# Side-chain swaps in a nanobody against a YozE SAM-like protein

The target is the YozE SAM-like domain-containing protein from Fictibacillus aquaticus.

Target sequence: MRLSGKWTEKMITKALADYFGSEETLPFSKEEYKELAHKVLQEWNGGENEEAFYSLVHDAVYDMLTN

Starting nanobody, numbered sequentially along the chain: QVQLVESGGGSVQAGGSLRLSCAASGRTFDLYIMAWFRQAPGKERENVAVIFLKSGITYYAESVKGRFTISRDNAKNTVYLQMNSLKPEDTAVYYCAASDEVYPGPGSPEGYDYWGQGTQVTVSS

Predicted structure:
């Protein structure tokens, strides 16, 4: 699965919206979303396993909330 | 084994300000989240503001964003809710809550193990 930075930002936004219960009140800047997406894409080695990618997204979000 | 004690509630006219405090004691170093909830008569308890104690990230309900500020004093394990530009619809019992986990999510009362007894805020028009 080839992934764009913009698609990865969308998945991060969805993960945060699901966690917080709303997209409209999210406290993150566009630059924070880009940085998080970059981190996920650097750790992503490609492939077809959507579940492994989603796990990386959740790990990045968890790290941001707890550090 | 965490105790939460709220203070700072009271009555104020619309447009006024109040500052709520929540002092946490006991085994507080394990806490990840503290939050303010409120409950008006006949309504469900709703999240107002959240602070993630390790990262410092804050989150606000849309209805209070720009008017309320959650903050903390690391030295005292105390969290504050500064409430400005108060409206009659802000009238409620305000509760402090805390959790040693970040899941399921900050807006759900069921995710919080520790609660204060509540403090009344009344905003008259």
């Amino acid at each position: 699965m080839r992934l764009s930075g913009k698609w990865t930002e969308k998945m991060i936004t969805k993960a945060l919206a699901d966690y917080f219960g709303s997209e409209e009140t999210l406290p993150f800047s566009k630059e924070e979303y880009k940085e998080l997406a970059h981190k996920v894409l650097q750790e992503w080695n490609g492939g077809e396993n959507e579940e492994a990618f989603y796990s990386l997204v959740h790990d990045a979000v968890y790290d941001m909330l707890t550090n | 084994q965490v105790q939460l004690v709220e203070s700072g509630g009271g009555s104020v006219q619309a447009g006024g300000s109040l500052r709520l405090s929540c002092a946490a004691s006991g085994r507080t170093f394990d806490l990840y989240i503290m939050a303010w909830f409120r409950q008006a008569p006949g309504k469900e308890r709703e999240n107002v503001a959240v602070i993630f104690l390790k990262s410092g990230i804050t989150y606000y309900a849309e209805s209070v964003k720009g008017r309320f500020t959650i903050s903390r004093d690391n030295a005292k394990n105390t969290v504050y809710l500064q409430m400005n530009s108060l409206k009659p619809e802000d009238t409620a019992v305000y509760y402090c809550a805390a959790s040693d986990e970040v899941y399921p999510g900050p807006g759900s009362p069921e995710g919080y193990d520790y609660w204060g007894q509540g403090t009344q805020v009344t905003v008259s028009s």

All structures and binding outcomes here are predictions from a modeled interface, not measurements.

## Step 1: T58→L

Binder T58, in CDR2, only grazes target P27. Swapping it for leucine is predicted to be beneficial, and L58 enters the incumbent, the best design so far.

Leucine makes just as little contact with P27, but elsewhere binder Y103 gains a hydrogen bond to target H58. The benefit is probably indirect, perhaps through how the loops settle.

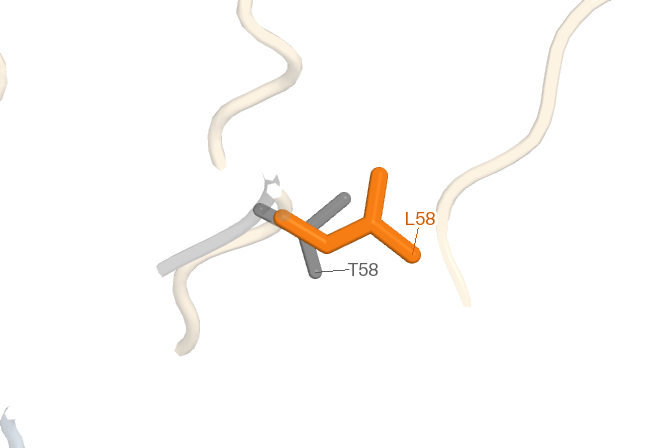
T58→L, with the old side chain gray and the new one orange; target residues, blue in these close-ups, are too distant to appear here. Throughout, dashed lines are the polar contacts of just the one model drawn; the description keeps to bonds found in a majority of the models.

## Step 2: Y32→A

In CDR1, binder Y32 rests against target T66. With alanine there, computed binding drops sharply, and the incumbent stays.

The model finds no reliable pose for this variant. A lone methyl group is probably too short to reach T66 or support neighboring loops.

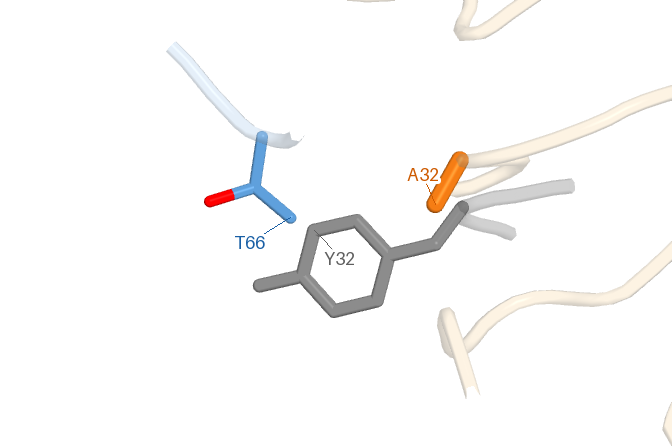
Y32→A beside target T66.

## Step 3: L58→V

Binder L58, at the fringe near target P27, becomes valine. The swap is predicted to be strongly deleterious, so leucine remains.

No trustworthy complex emerges, and the faint P27 contact cannot explain that. Valine, like the original threonine, branches at the beta carbon, which may suit the local structure less well.

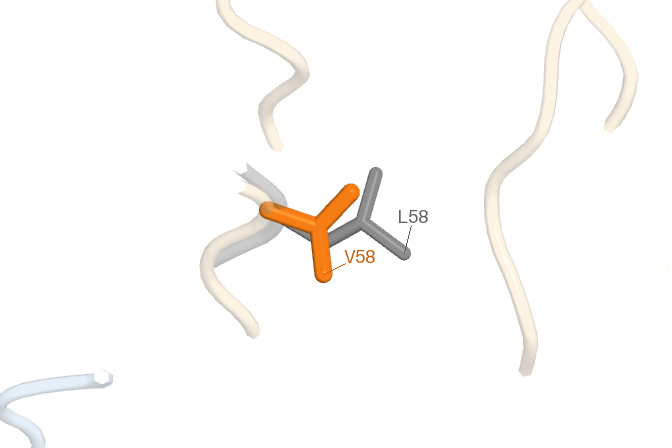
L58→V, with no target residue near enough to draw.

## Step 4: Y103→R

Binder Y103, in CDR3, lies against target Y19 and Y62 and hydrogen-bonds to target H58. Computed binding goes down with arginine, and the swap is dropped.

The variant's placement is uncertain. A flexible, charged chain plausibly fits between two target tyrosines less well than a ring does.

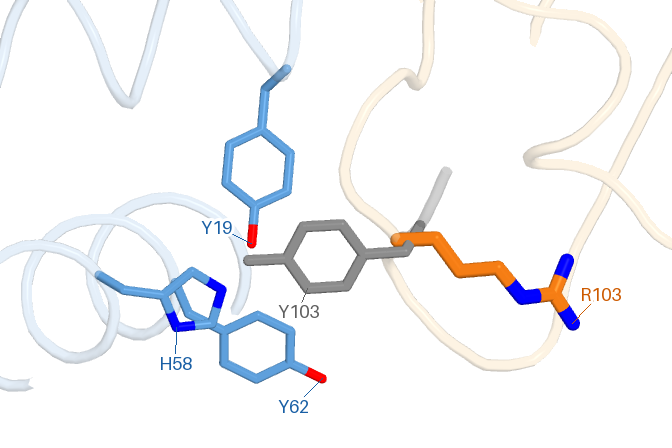
Y103→R with target Y19, H58 and Y62.

## Step 5: I57→Q

Binder I57, in CDR2, nestles against target F28, M64 and L65. Glutamine is predicted to be highly deleterious, leaving the incumbent unchanged.

The model cannot dock this variant with confidence. All three partners are hydrophobic, so an amide would likely shed water without finding good hydrogen bonds in return.

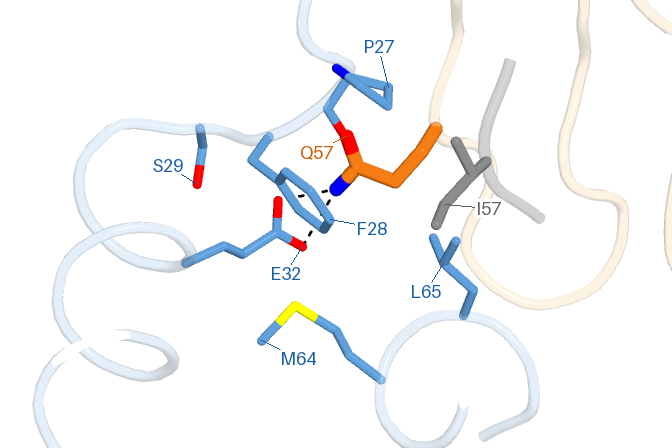
I57→Q among target P27, F28, S29, E32, M64 and L65.

## Step 6: F52→Y

The ring of binder F52, in CDR2, contacts target Y19, F20 and L65. Tyrosine sends computed binding steeply down, and phenylalanine is kept.

No dependable pose results, although only a hydroxyl is added. This suggests a snug, nonpolar site with little room for an extra polar atom.

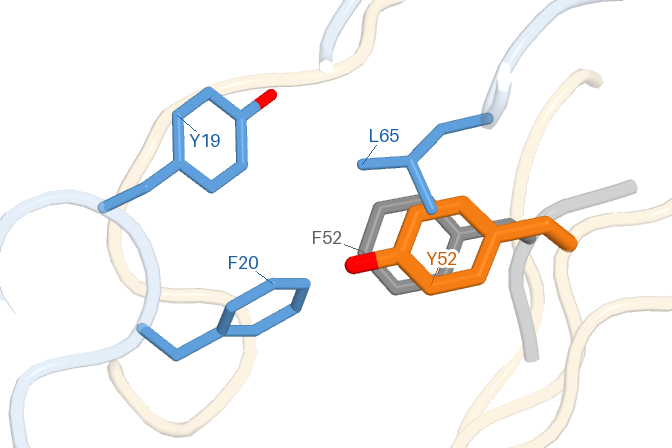
F52→Y against target Y19, F20 and L65.

## Step 7: Y59→W

Binder Y59, in CDR2, touches target F20 and T25 and hydrogen-bonds to T25. A swap to tryptophan is predicted to be deleterious and is not adopted.

W59 keeps these contacts and adds a hydrogen bond to the T25 backbone, but binder Y103 loses its bond to target H58. The larger ring may shift the nanobody, so that a local gain costs more elsewhere.

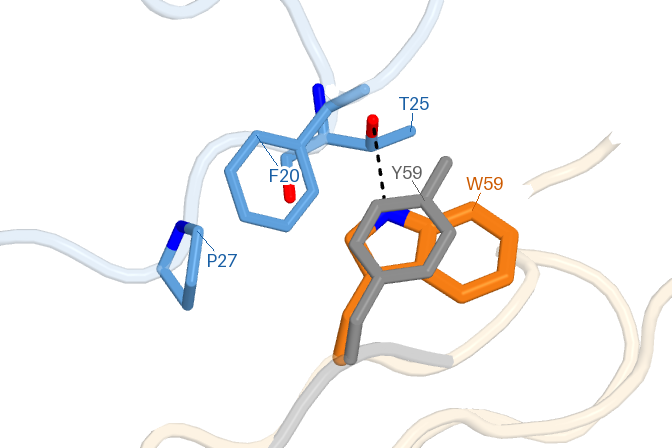
Y59→W near target F20, T25 and P27.

## Step 8: P106→I

In CDR3, binder P106 sits against target Y19 and F20. Computed binding goes up with isoleucine, and this design becomes the incumbent.

I106 keeps both contacts and forms a backbone-to-backbone hydrogen bond with Y19. Binder G105 gains a similar bond to target D18, while binder V102 and P104 now pack against Y19. In exchange, binder F52 loses its Y19 contact, Y59 its hydrogen bond to T25, and V102 its backbone bond to Y19.

Proline has no backbone NH to donate. Replacing it likely lets CDR3 pair with the target's main chain, while isoleucine preserves the hydrophobic packing.

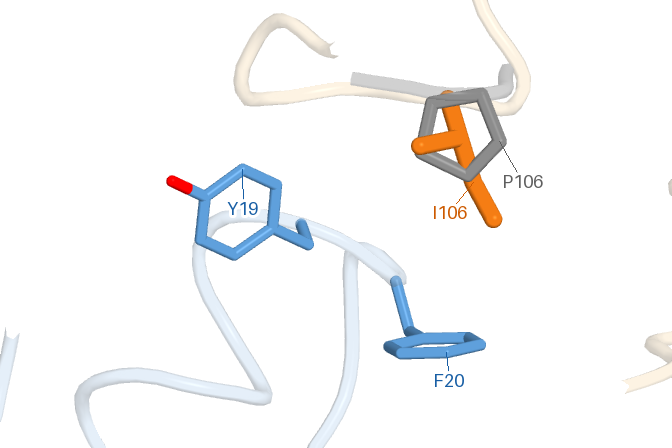
P106→I against target Y19 and F20.

## Step 9: I57→Y

Tyrosine replaces binder I57, which contacts target F28, M64 and L65. The predicted effect is deleterious, so isoleucine stays.

Y57 retains F28 and M64 and reaches target E32 with a hydrogen bond, but lets go of L65, which binder S55 now touches. As with glutamine, polar character seems a poor substitute for a compact hydrophobic fit.

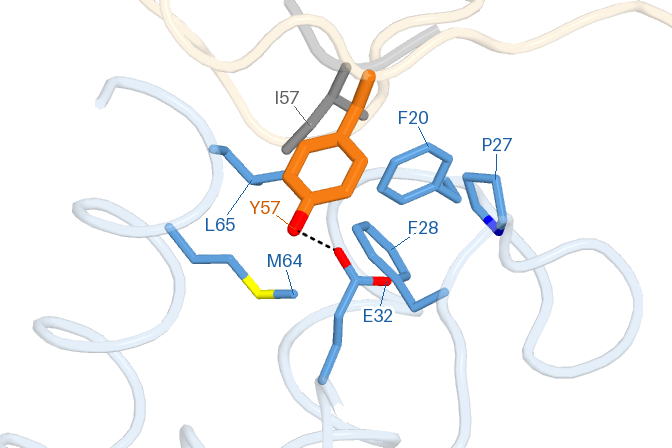
Y57 replacing I57 near target F20, P27, F28, E32, M64 and L65.

## Step 10: F52→V

Binder F52, now resting on target F20 and L65, is swapped for valine. Computed binding falls a long way, and the incumbent holds.

The model settles on no convincing arrangement. Valine is hydrophobic, but probably too small to fill the space the ring occupies.

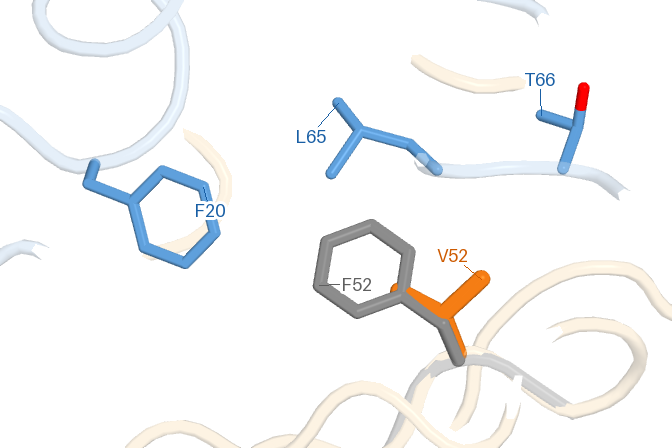
F52→V, laid onto the earlier design's pose, with target F20, L65 and T66.

## Step 11: Y59→K

Binder Y59 still lies against target F20 and T25, though without its hydrogen bond. Lysine is predicted to be neutral, and the incumbent keeps tyrosine.

K59 holds F20 and gives up T25. Its methylene groups may stand in for the ring, and the T25 contact appears dispensable here.

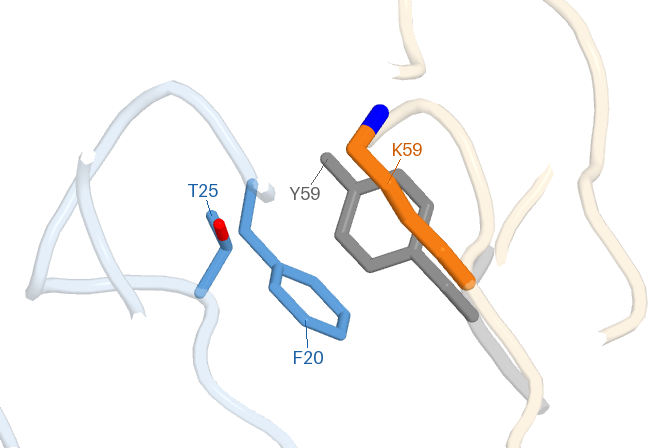
Y59→K beside target F20 and T25.

## Step 12: Y59→M

Methionine now takes the place of binder Y59 against target F20 and T25. This swap is predicted to be severely deleterious and is discarded.

There is no reliable pose to inspect. Since similarly flexible lysine is tolerated, losing the ring cannot be the whole reason, and the contacts leave the result unexplained.

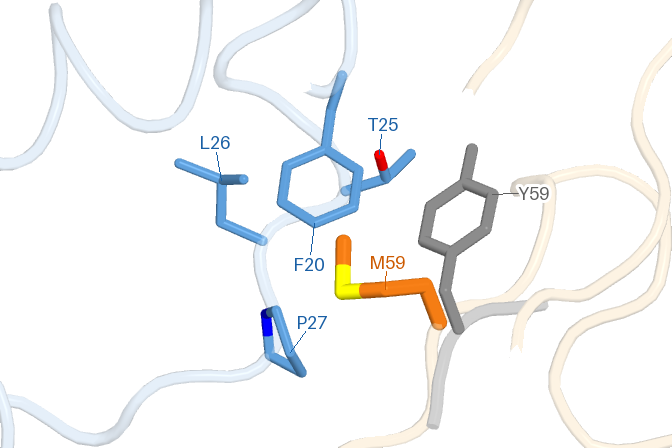
Y59→M near target F20, T25, L26 and P27.

## Step 13: K54→V

Binder K54, in CDR2, leans on target T66. With valine, computed binding goes down, so lysine is retained.

V54 touches both T66 and target N67, yet the added contact does not pay. Lysine's charge may better suit this polar end of an acidic target, although no salt bridge is seen.

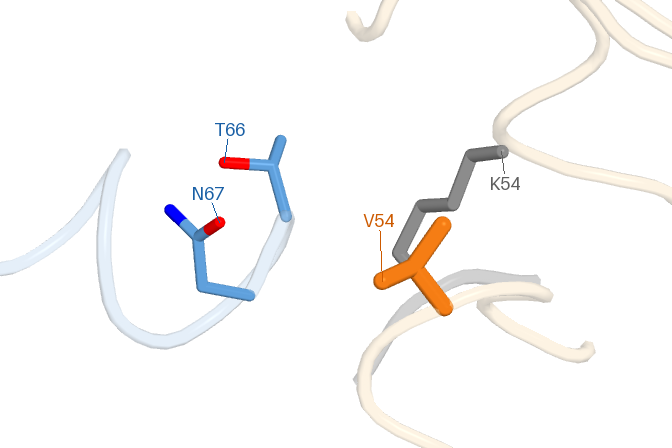
K54→V next to target T66 and N67.

## Step 14: S55→F

Binder S55, in CDR2, hydrogen-bonds to the backbone of target L65 and contacts N67. Phenylalanine is predicted to be very deleterious, and serine stays.

The variant cannot be placed with confidence. The swap removes the hydroxyl and probably crowds a spot where the two chains come close.

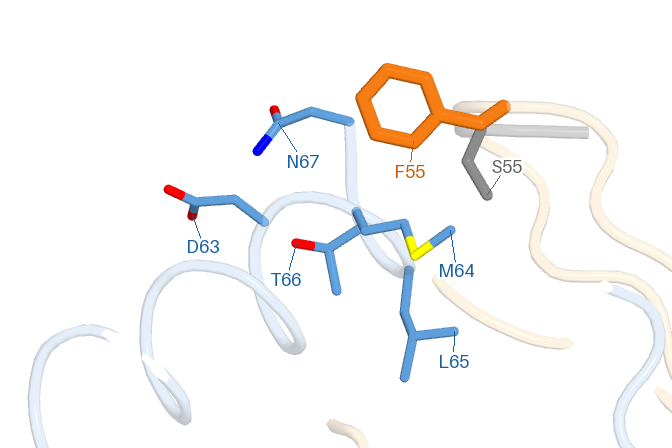
S55→F, laid onto the earlier design's pose, beside target D63 through N67.

## Step 15: G105→M

Binder G105, in CDR3, makes main-chain hydrogen bonds with target D18 and Y19. Methionine leaves computed binding about the same, and the incumbent keeps glycine.

M105 preserves both bonds and adds a contact with target G21. This position seems to contribute mainly through its backbone.

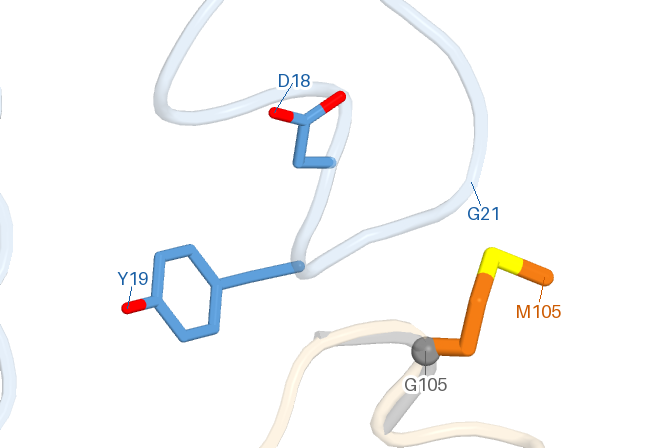
G105→M with target D18, Y19 and G21.

## Step 16: F52→I

Isoleucine replaces binder F52, whose ring spans target F20 and L65. The prediction is strongly deleterious, and the swap is set aside.

I52 reaches only L65, and binder I57 loses its contact with target M64. Together with tyrosine and valine, this suggests that the site needs both phenylalanine's shape and its lack of polarity.

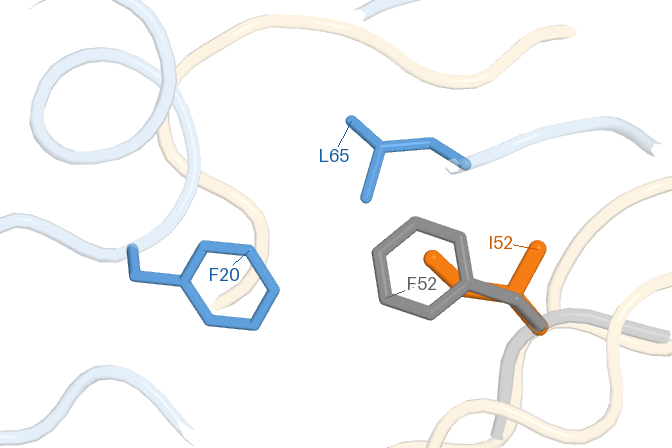
F52→I near target F20 and L65.

## Step 17: Y32→K

Binder Y32, which contacts target T66, becomes lysine. Computed binding rises, and K32 joins the incumbent.

Lysine keeps the T66 contact, and binder E101 now packs against target Y62 and hydrogen-bonds to it. Unlike alanine, lysine has the length to reach T66, and its charge may help position E101.

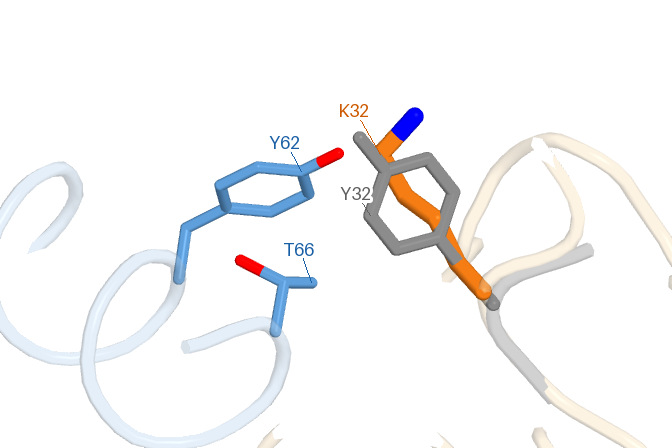
Y32→K with target Y62 and T66.

## Step 18: G107→L

Binder G107, in CDR3, has no consistent contact with the target. Leucine is predicted to be neutral, so glycine remains.

L107 reaches target F20, and binder Y59 touches T25 again. These additions may be too peripheral to matter, or may be offset by lost loop flexibility.

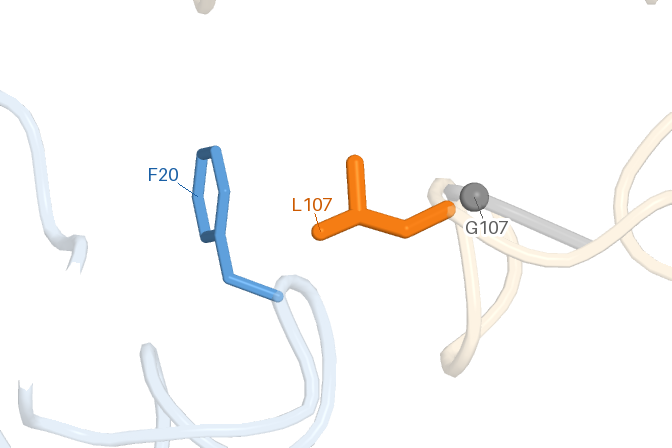
G107→L beside target F20.

## The resulting design

The best design carries T58→L, P106→I and Y32→K. Its computed binding is far above that of the starting nanobody, and its predicted interface is moderately confident.

Final sequence: QVQLVESGGGSVQAGGSLRLSCAASGRTFDLKIMAWFRQAPGKERENVAVIFLKSGILYYAESVKGRFTISRDNAKNTVYLQMNSLKPEDTAVYYCAASDEVYPGIGSPEGYDYWGQGTQVTVSS

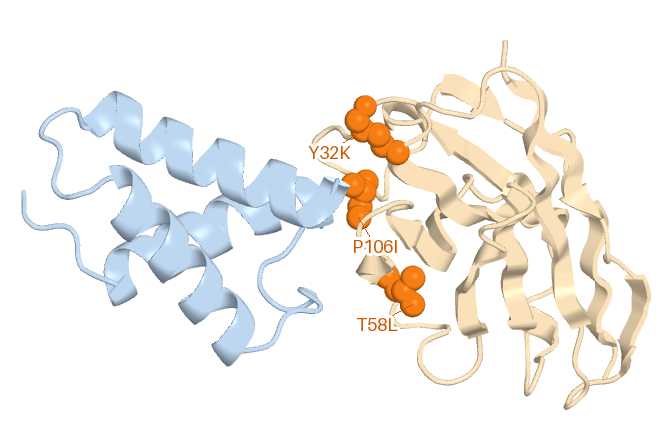
The final complex, with the target pale blue, the binder pale orange and the side chains that differ from the start as orange spheres.

## What this target wants

The predictions favor a closely fitted hydrophobic center. Binder F52 covers target F20 and L65, and I57 meets F28, M64 and L65. Small S55 supplies a hydrogen bond to the L65 backbone.

In CDR3, the models favor main-chain pairing of binder positions 105 and 106 with target D18 and Y19, with a hydrophobic residue that has a free NH at 106. Binder V102 and P104 add packing on Y19, and E101 bonds to target Y62. Tyrosine fares better than arginine at 103, although it makes no steady contact in the final model.

Near target T66 and N67, long side chains are favored, with lysine the best tried at binder 32 and 54. Leucine is preferred at 58 despite its minimal contact, and tyrosine or lysine serves at 59, next to target F20.

The predictions argue against polar or smaller replacements at 52, polar groups at 57, bulk at 55, truncation at 32, valine at 54 or 58, and tryptophan or methionine at 59. Extra contacts from side chains at 105 and 107 bring no clear computed gain.